# Shaping a minibinder against a DUF86 protein

The target is a DUF86 domain-containing protein from Bacteroidia, possibly a single domain of it: MFDTELALDTLSQIKDTLSMIMARTSHIHKVDDFYMNESGMILLDSVCMKLVAVGEAIKNLDKITNKELLLKYPAVNWKDIKGMRDIIVHHYFDIDASVILYSLQKEVPDLYSTICVMLRDLSR

The starting binder has 64 residues: DNKLLVFIARQEFLRAFIEFMRAGDADDDDDDDDGLRRRQRRVSIAFKLSNLYFDFMMKLANQQ

Modelled complex:
Amino acid sequence: MFDTELALDTLSQIKDTLSMIMARTSHIHKVDDFYMNESGMILLDSVCMKLVAVGEAIKNLDKITNKELLLKYPAVNWKDIKGMRDIIVHHYFDIDASVILYSLQKEVPDLYSTICVMLRDLSR
Amino acid sequence: DNKLLVFIARQEFLRAFIEFMRAGDADDDDDDDDGLRRRQRRVSIAFKLSNLYFDFMMKLANQQ
Repeated sequence: MFDTELALDTLSQIKDTLSMIMARTSHIHKVDDFYMNESGMILLDSVCMKLVAVGEAIKNLDKITNKELLLKYPAVNWKDIKGMRDIIVHHYFDIDASVILYSLQKEVPDLYSTICVMLRDLSR
Repeated sequence: DNKLLVFIARQEFLRAFIEFMRAGDADDDDDDDDGLRRRQRRVSIAFKLSNLYFDFMMKLANQQ
């Protein structure tokens, strides 16, 4: 079918990165929390970079799995996840932190949960 | 003065990261094994750079 070992490795990288995003941003509840000091702004930048890496990894996972795996998990809007990478890469200096905050609050937890399910399903 | 150094380093690192990721846009069209390997390498580098950025910049900011 497809390279399951490579898919599992990619999923593990995504899982670990999402876990780190959530752990580091647990105190971020509103846009102003990013801008209180330099460490918050560095965190925002790091989150953006990690979301780009996750989006790129999701694009690659789709290719690794012959575009067949992600369709089995429709609770995640995969186009939105991949699109976030493109938005950040092409509009880096124009991006509104409220977009990042929305992703942290609404998309990242559900994505993390789904990645964990995918890992479990493929590991059996 | 350290705040200016932190600001400049942020801008330069982020610009380099964005340009690196933009260079990968051509790989989206490649369907062969070479394209897959290039994309996987870019993914690995992107994850590593995001961790390096946070560690480096937090240390720099703490030096005042």

Two binder helices lie across a mostly helical site. Helix 1 runs from target Glu38 and Asp45, over a nonpolar patch around target Met49, Val52 and Val89, to target Arg85. Helix 2 returns from target Ile64, past target Ala53 and Lys50, to target Ile42.

All structures here are modelled, and every ranking is a prediction drawn from them, not a measurement. Each variant is compared with the parent sequence, the best design so far. Residues belong to the binder unless marked as the target's.

## Along both helices

Problem: What happens with Ile18→Met + Arg39→His + Ala46→Phe?

Solution: The variant ranks far lower. Met18 additionally reaches target Ile88, but His39 loses arginine's hydrogen bond to target Asn60, and Phe46 only grazes target Ala53, where alanine sat snugly. The ring may be too bulky, though its effect is not isolated.

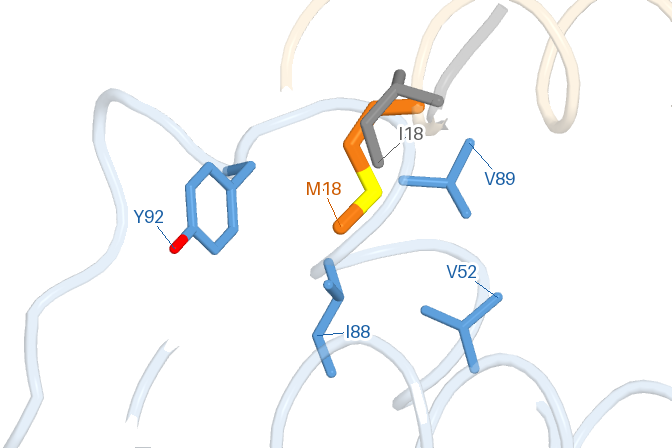
Ile18→Met, with the old side chain gray, the new one orange, and target Val52, Ile88, Val89 and Tyr92 blue. Throughout, dashed lines are the polar contacts of just the one model drawn; the discussion ignores those that don't recur across predictions.

Problem: How does Leu14→Met + Gln40→His + Asn51→Glu fare?

Solution: It ranks higher and becomes the parent sequence. Met14 keeps leucine's neighbours, while His40 retains a hydrogen bond to target Thr10 and adds one to target Asp9. Glu51 replaces a hydrogen bond with salt bridges to target Arg24 and Lys50. Better polar pairing plausibly helps, but no mutation can take sole credit.

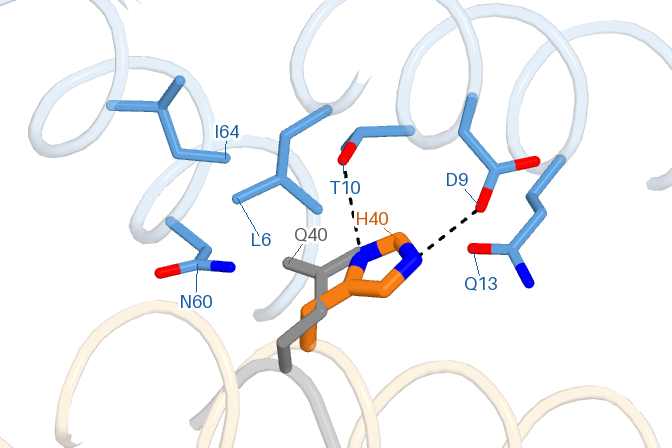
Gln40→His near target Leu6, Asp9, Thr10 and Asn60.

Problem: Where does Asp28→Ala + Ser44→Lys + Tyr53→Gly land?

Solution: Higher, and these mutations join the parent sequence. Ala28 removes a negative charge beside target Glu56, and Lys44 trades a hydrogen bond with target Gln13 for a salt bridge with target Asp9. Gly53 surrenders tyrosine's contacts around target Asp45 and Met49, so improved charge matching may outweigh that loss.

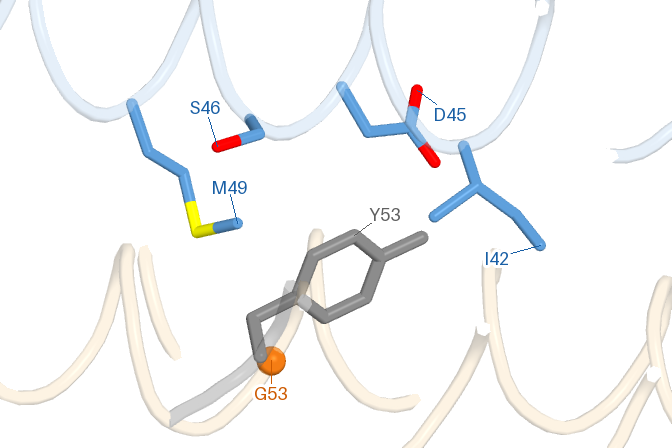
Tyr53→Gly beside target Ile42, Asp45, Ser46 and Met49.

Problem: What about Lys3→Ala + Val43→Thr + Phe54→Tyr?

Solution: The ranking hardly moves, and the parent sequence stays. Ala3 largely withdraws from target Glu38, and Tyr54 keeps phenylalanine's neighbours. Thr43 gains a hydrogen bond to target Asn60 as Arg39 loses its own, perhaps an even exchange.

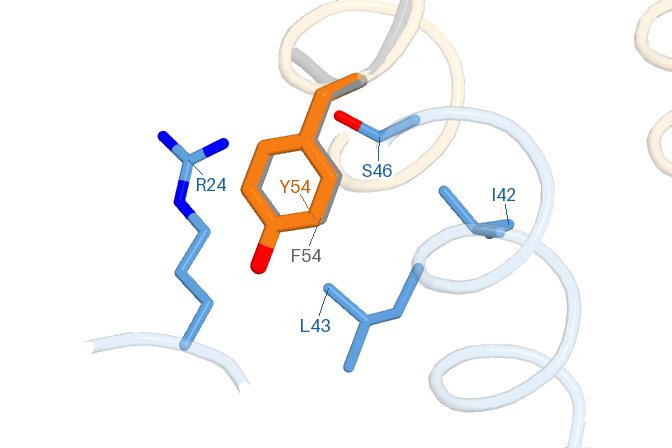
Phe54→Tyr among target Arg24, Ile42, Leu43 and Ser46.

Problem: How does Gln11→Ala + Ile18→Trp + Lys44→Arg compare?

Solution: It ranks lower. Arg44 preserves the salt bridge to target Asp9, but Ala11 leaves target Phe93. Trp18 spreads onto target Cys48, Val52 and Ile88 while Phe17 loses target Val52, suggesting that the large ring displaces its neighbour.

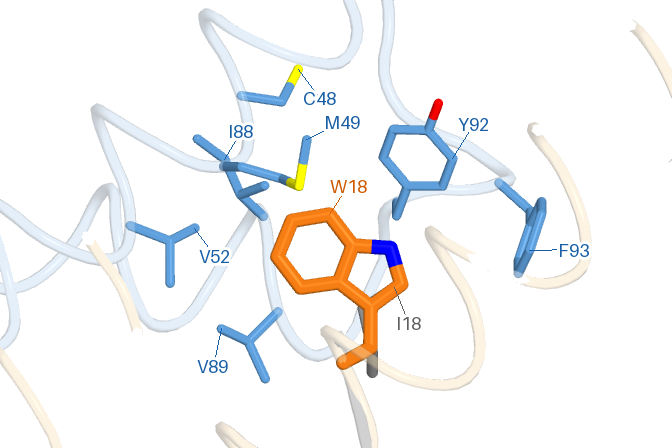
Ile18→Trp with target Cys48, Val52, Ile88, Val89 and Tyr92.

Problem: What follows from Arg39→Lys + Val43→Thr + Phe54→Tyr, all in helix 2?

Solution: This variant roughly ties and is not kept. Lys39 makes a backbone hydrogen bond with target Asn60 and remains near the like-charged target Lys63. Thr43 again bonds to target Asn60 and Tyr54 keeps the same contacts, so the local chemistry changes little.

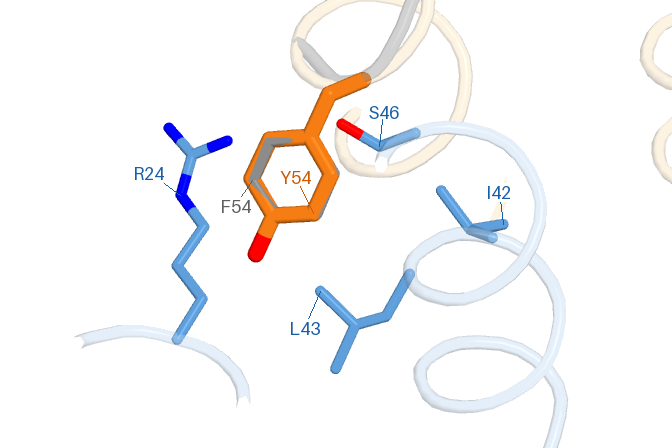
Phe54→Tyr against target Arg24, Ile42, Leu43 and Ser46.

## The rim near target Glu38

Problem: What does Phe13→Arg + Leu49→Ile + Met58→Trp do?

Solution: The ranking falls far lower. Arg13 puts a charge against nonpolar target Met49, with which Ile49 loses an already marginal contact. Trp58 only skims target Ser39 and Ile42, where flexible methionine rested. Either the charge or the rigid ring could be costly.

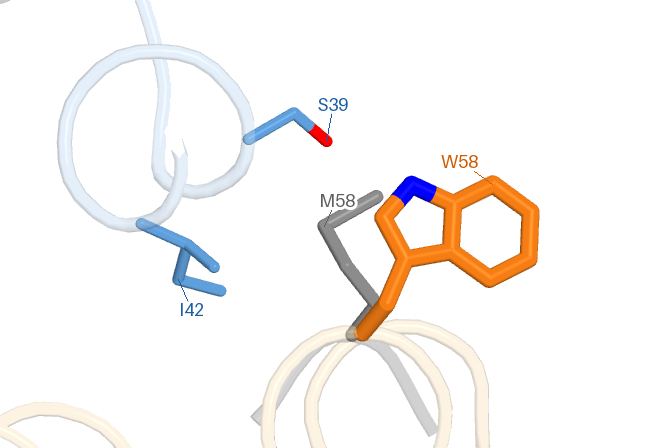
Met58→Trp beside target Ser39 and Ile42.

Problem: Where would you place Val6→Tyr + Leu36→Gly + Lys44→Asp?

Solution: It ranks far below the parent sequence. Tyr6 gains target Ile42, but Gly36 has no side chain to cover target Lys63 and Ile64, and glycine can loosen a helix. Asp44 bonds to target Gln13 but cannot pair with the acidic target Asp9 as lysine does.

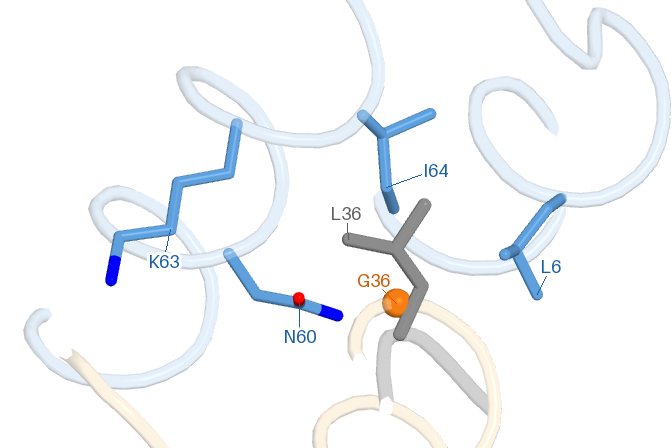
Leu36→Gly near target Leu6, Asn60, Lys63 and Ile64.

Problem: And Val6→Glu + Ile18→Tyr + Arg39→Ala?

Solution: This ranks lower. Glu6 replaces a nonpolar contact with likely repulsion from target Glu38, although Lys3 now pairs with that acid. Ala39 has only a backbone hydrogen bond with target Asn60. Tyr18 extends to target Val52 and Ile88, so wider contact again brings no overall gain.

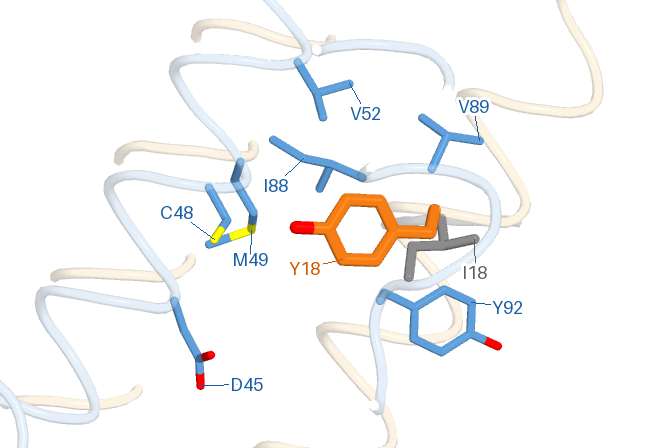
Ile18→Tyr among target Val52, Ile88, Val89 and Tyr92.

## The central patch and its charged borders

Problem: How does helix 1 respond to Phe17→Ile + Arg22→Lys + Asp25→Glu?

Solution: The variant ranks much lower. The shorter Ile17 keeps target Met49 but misses target Val52. Lys22 loses the hydrogen bond to target His90. Glu25 picks it up and still pairs with target Arg85, but approaches the like-charged target Asp86.

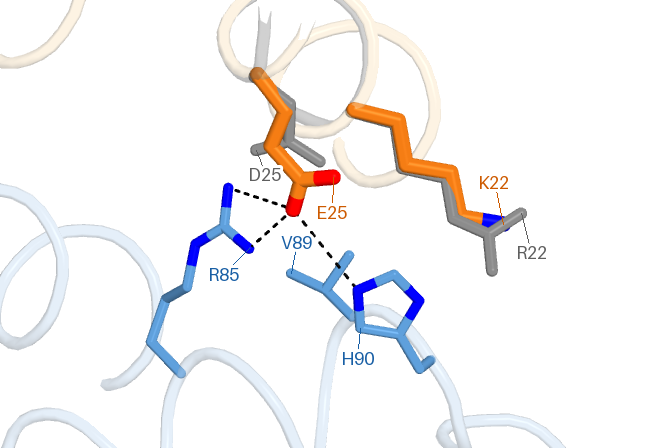
Asp25→Glu and Arg22→Lys near target Arg85, Val89 and His90.

Problem: What should we expect of Phe17→His + Lys44→Leu + Glu51→Gln?

Solution: It ranks far lower. The more polar His17 also misses target Val52. Neutral Leu44 and Gln51 forfeit the salt bridges to target Asp9, Arg24 and Lys50, though Gln51 hydrogen-bonds to target Arg24. Both nonpolar fit and charge pairing may suffer.

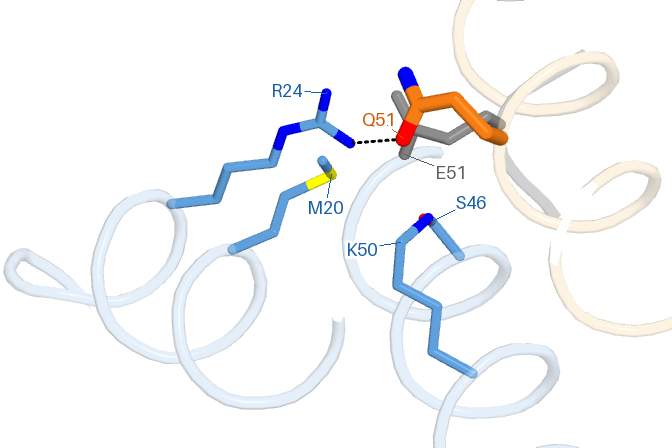
Glu51→Gln with target Met20, Arg24 and Lys50.

Problem: How about Arg10→Ile + Asp31→Gln + Ser50→Gln?

Solution: The result is a lower rank. Ile10 loses the salt bridge to target Asp45, and Gln31, in the loop, loses the one to target Lys63. Gln50 retains serine's contacts with target Met49 and Lys50, making the missing charges the more visible explanation.

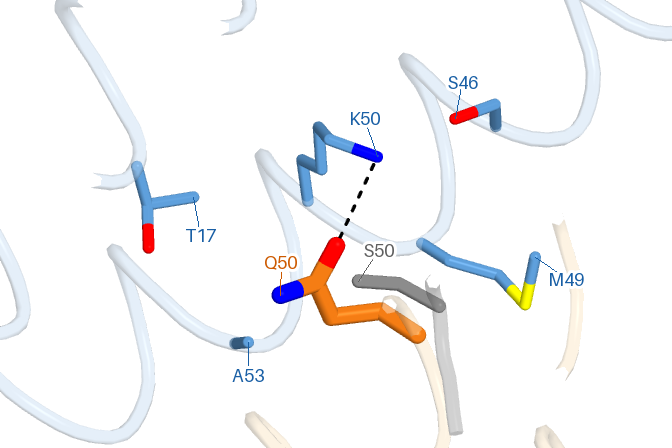
Ser50→Gln beside target Ser46, Met49, Lys50 and Ala53.

## The length of helix 2

Problem: What comes of Leu36→Arg + Phe54→Met + Met58→His?

Solution: It ranks about level, leaving the parent sequence in place. Arg36 still meets target Ile64, Met54 keeps the ring's neighbours except target Leu43, and His58 stays against target Ser39 and Ile42. These positions seem to accept varied chemistry.

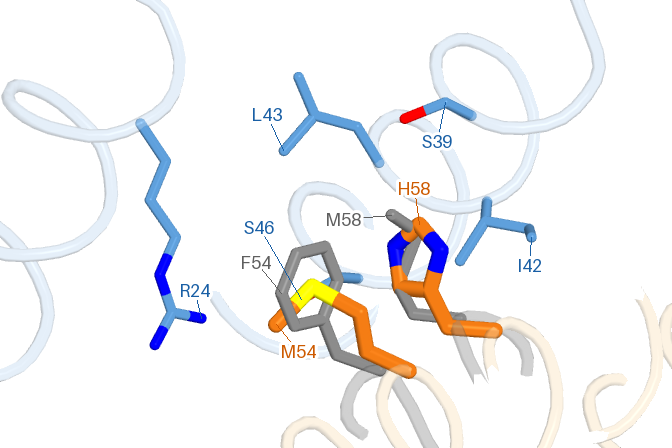
Phe54→Met and Met58→His near target Arg24, Ser39, Ile42 and Leu43.

Problem: Where does Phe13→Ile + Leu36→Val + Phe54→Tyr rank?

Solution: About even, so it is not adopted. Ile13 remains a nonpolar partner for target Met49, Val36 keeps target Ile64 while releasing target Lys63, and Tyr54 preserves its contacts. Similar coverage probably explains the tie.

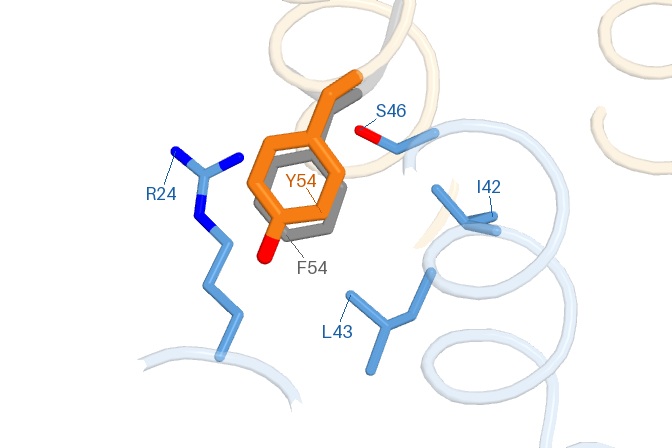
Phe54→Tyr beside target Arg24, Ile42, Leu43 and Ser46.

Problem: What is the effect of Phe47→Asn + Glu51→Asn + Ala61→Val?

Solution: The rank is essentially unchanged, and the parent sequence stands. Asn47 exchanges broad ring contacts for a hydrogen bond to target Thr17, and Asn51 swaps its salt bridges for a hydrogen bond to target Lys50. Val61 settles against target Glu38 and Ile42 and may compensate, but the contacts do not readily explain the tie.

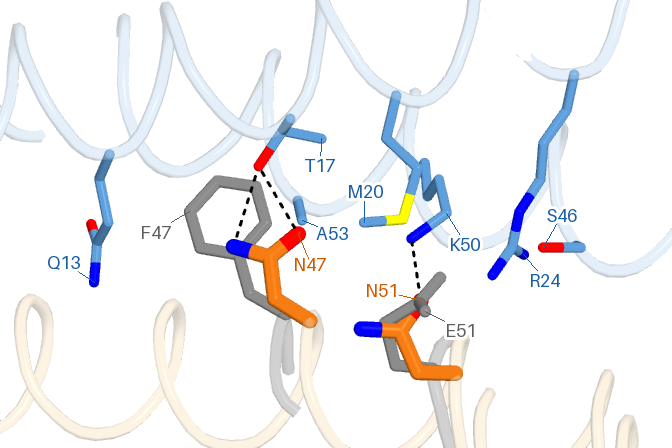
Phe47→Asn and Glu51→Asn with target Thr17, Arg24, Lys50 and Ala53.

## Across the middle of the site

Problem: How does Met21→Lys + Leu49→Val + Phe54→Met perform?

Solution: It ranks lower. Lys21 gains a salt bridge to target Glu56, but brings a charged side chain against nonpolar target Val52. Val49 drifts from target Met49, and Met54 loses target Ile42 and Leu43. Since Met54 appears in an earlier tie, suspicion leans toward the other mutations.

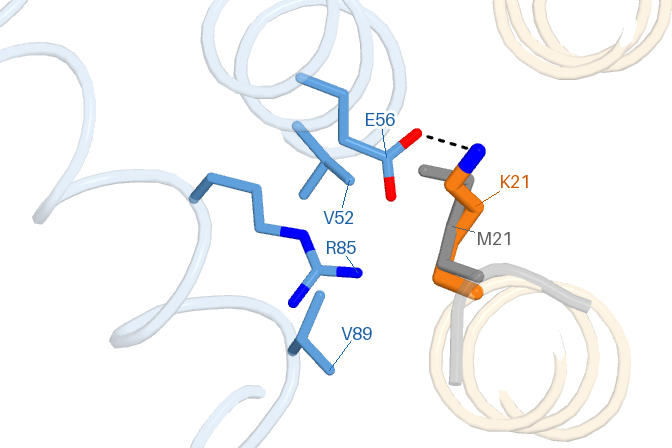
Met21→Lys among target Val52, Glu56, Arg85 and Val89.

Problem: What do you predict for Val6→Pro + Arg15→Asn + Ser50→Gly?

Solution: The variant comes out far lower. Asn15 gains firmer contact with target Phe93, but Pro6 scarcely reaches target Glu38, and Gly50 gives up serine's fit against target Met49 and Lys50, leaving a backbone hydrogen bond. Proline and glycine may also destabilize the helices here.

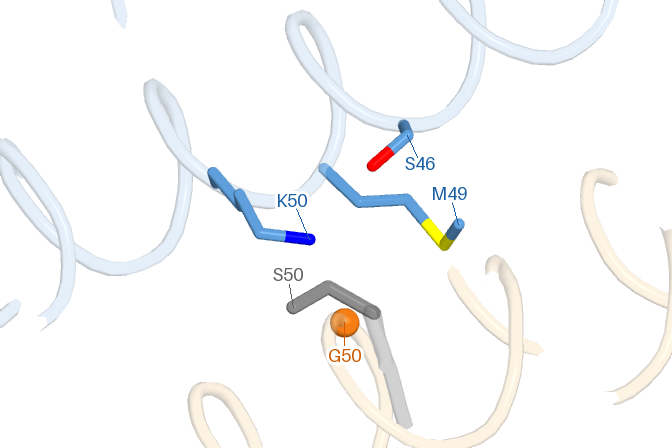
Ser50→Gly beside target Ser46, Met49 and Lys50.

Problem: What about Arg10→Lys + Phe17→Leu + Arg39→Lys?

Solution: It ranks much lower. Lys10 still pairs with target Asp45 but loses target Met41 and Ile42. Leu17 keeps target Met49 and Val52, although Phe13 loses the former, and Lys39 behaves as in the earlier tie. The contacts only partly explain so large a drop, and exact shape at positions 10 or 17 may matter.

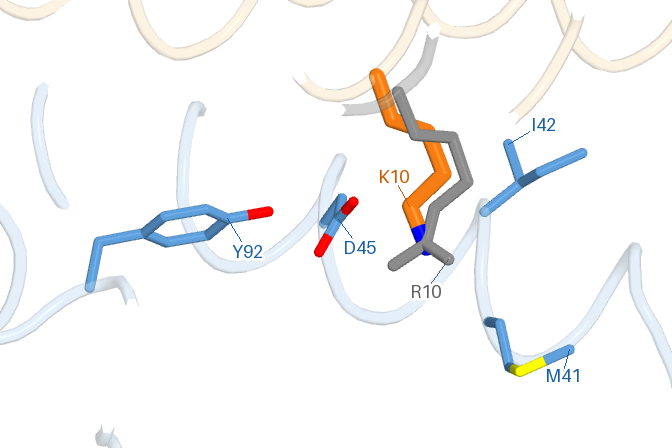
Arg10→Lys near target Met41, Ile42, Asp45 and Tyr92.

Problem: How does Arg22→Leu + Ala46→Ser + Phe47→Trp compare?

Solution: It ranks about the same and is not carried forward. Leu22 keeps target Val89 without bonding to target His90, and small Ser46, like alanine in the parent sequence, just brushes target Ala53. Trp47 narrows its contacts to target Thr17, adding a hydrogen bond, which again suggests latitude at position 47.

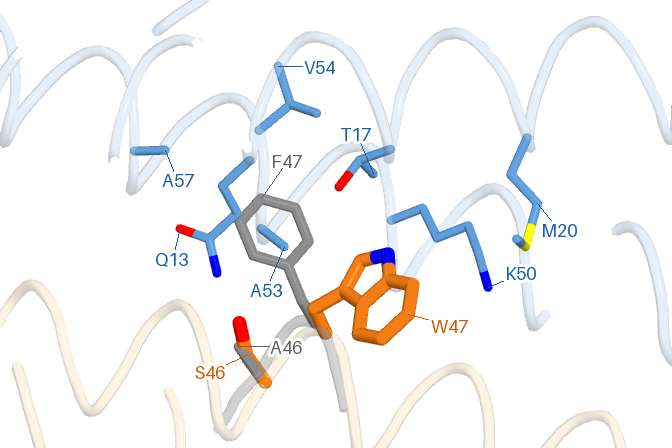
Phe47→Trp and Ala46→Ser with target Gln13, Thr17, Ala53 and Ala57.

## The whole interface

The best design carries Leu14→Met + Asp28→Ala + Gln40→His + Ser44→Lys + Asn51→Glu + Tyr53→Gly. It ranks higher than the start, and its interface is predicted with confidence.

Its sequence is: DNKLLVFIARQEFMRAFIEFMRAGDADADDDDDDGLRRRHRRVKIAFKLSELGFDFMMKLANQQ

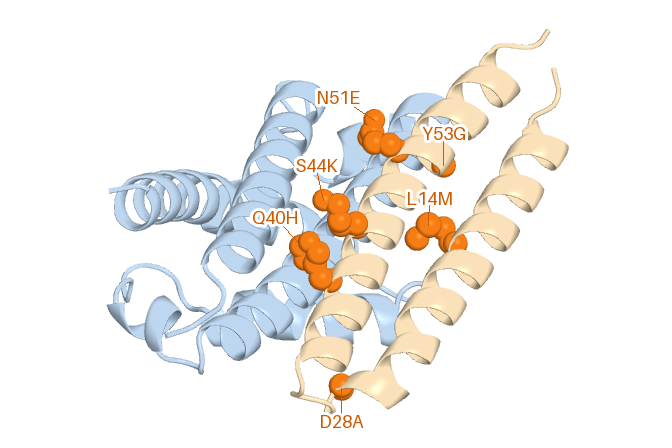
The final complex, with the target pale blue, the binder pale orange and side chains that differ from the start as orange spheres.

Because mutations always arrive together, the preferences of single positions are inferences. On helix 1, the predictions favor nonpolar residues at 13, 14, 17, 18 and 21 over target Met49, Val52, Val89 and Tyr92. Every variant replacing Phe17 ranks far lower, and none replacing Ile18 matches its parent sequence. Flanking this patch, Arg10 and Asp25 pair with target Asp45 and Arg85.

Elsewhere, the predictions favor neutral Ala28 near target Glu56, His40 and Lys44 facing target Asp9, and small side chains at 46 and 50, with serine preferred at 50. Glu51 suits target Arg24 and Lys50, though one variant ties without it. Positions 36, 47, 54 and 58 cover target surface but allow some substitution, and Tyr53 appears dispensable.

The predictions argue against large rings at 18, 46 or 58, positive charge at 13 or 21, and acids facing target Asp9 or Glu38. They also disfavor proline at 6 and glycine at 36 or 50, where a side chain otherwise rests against the target.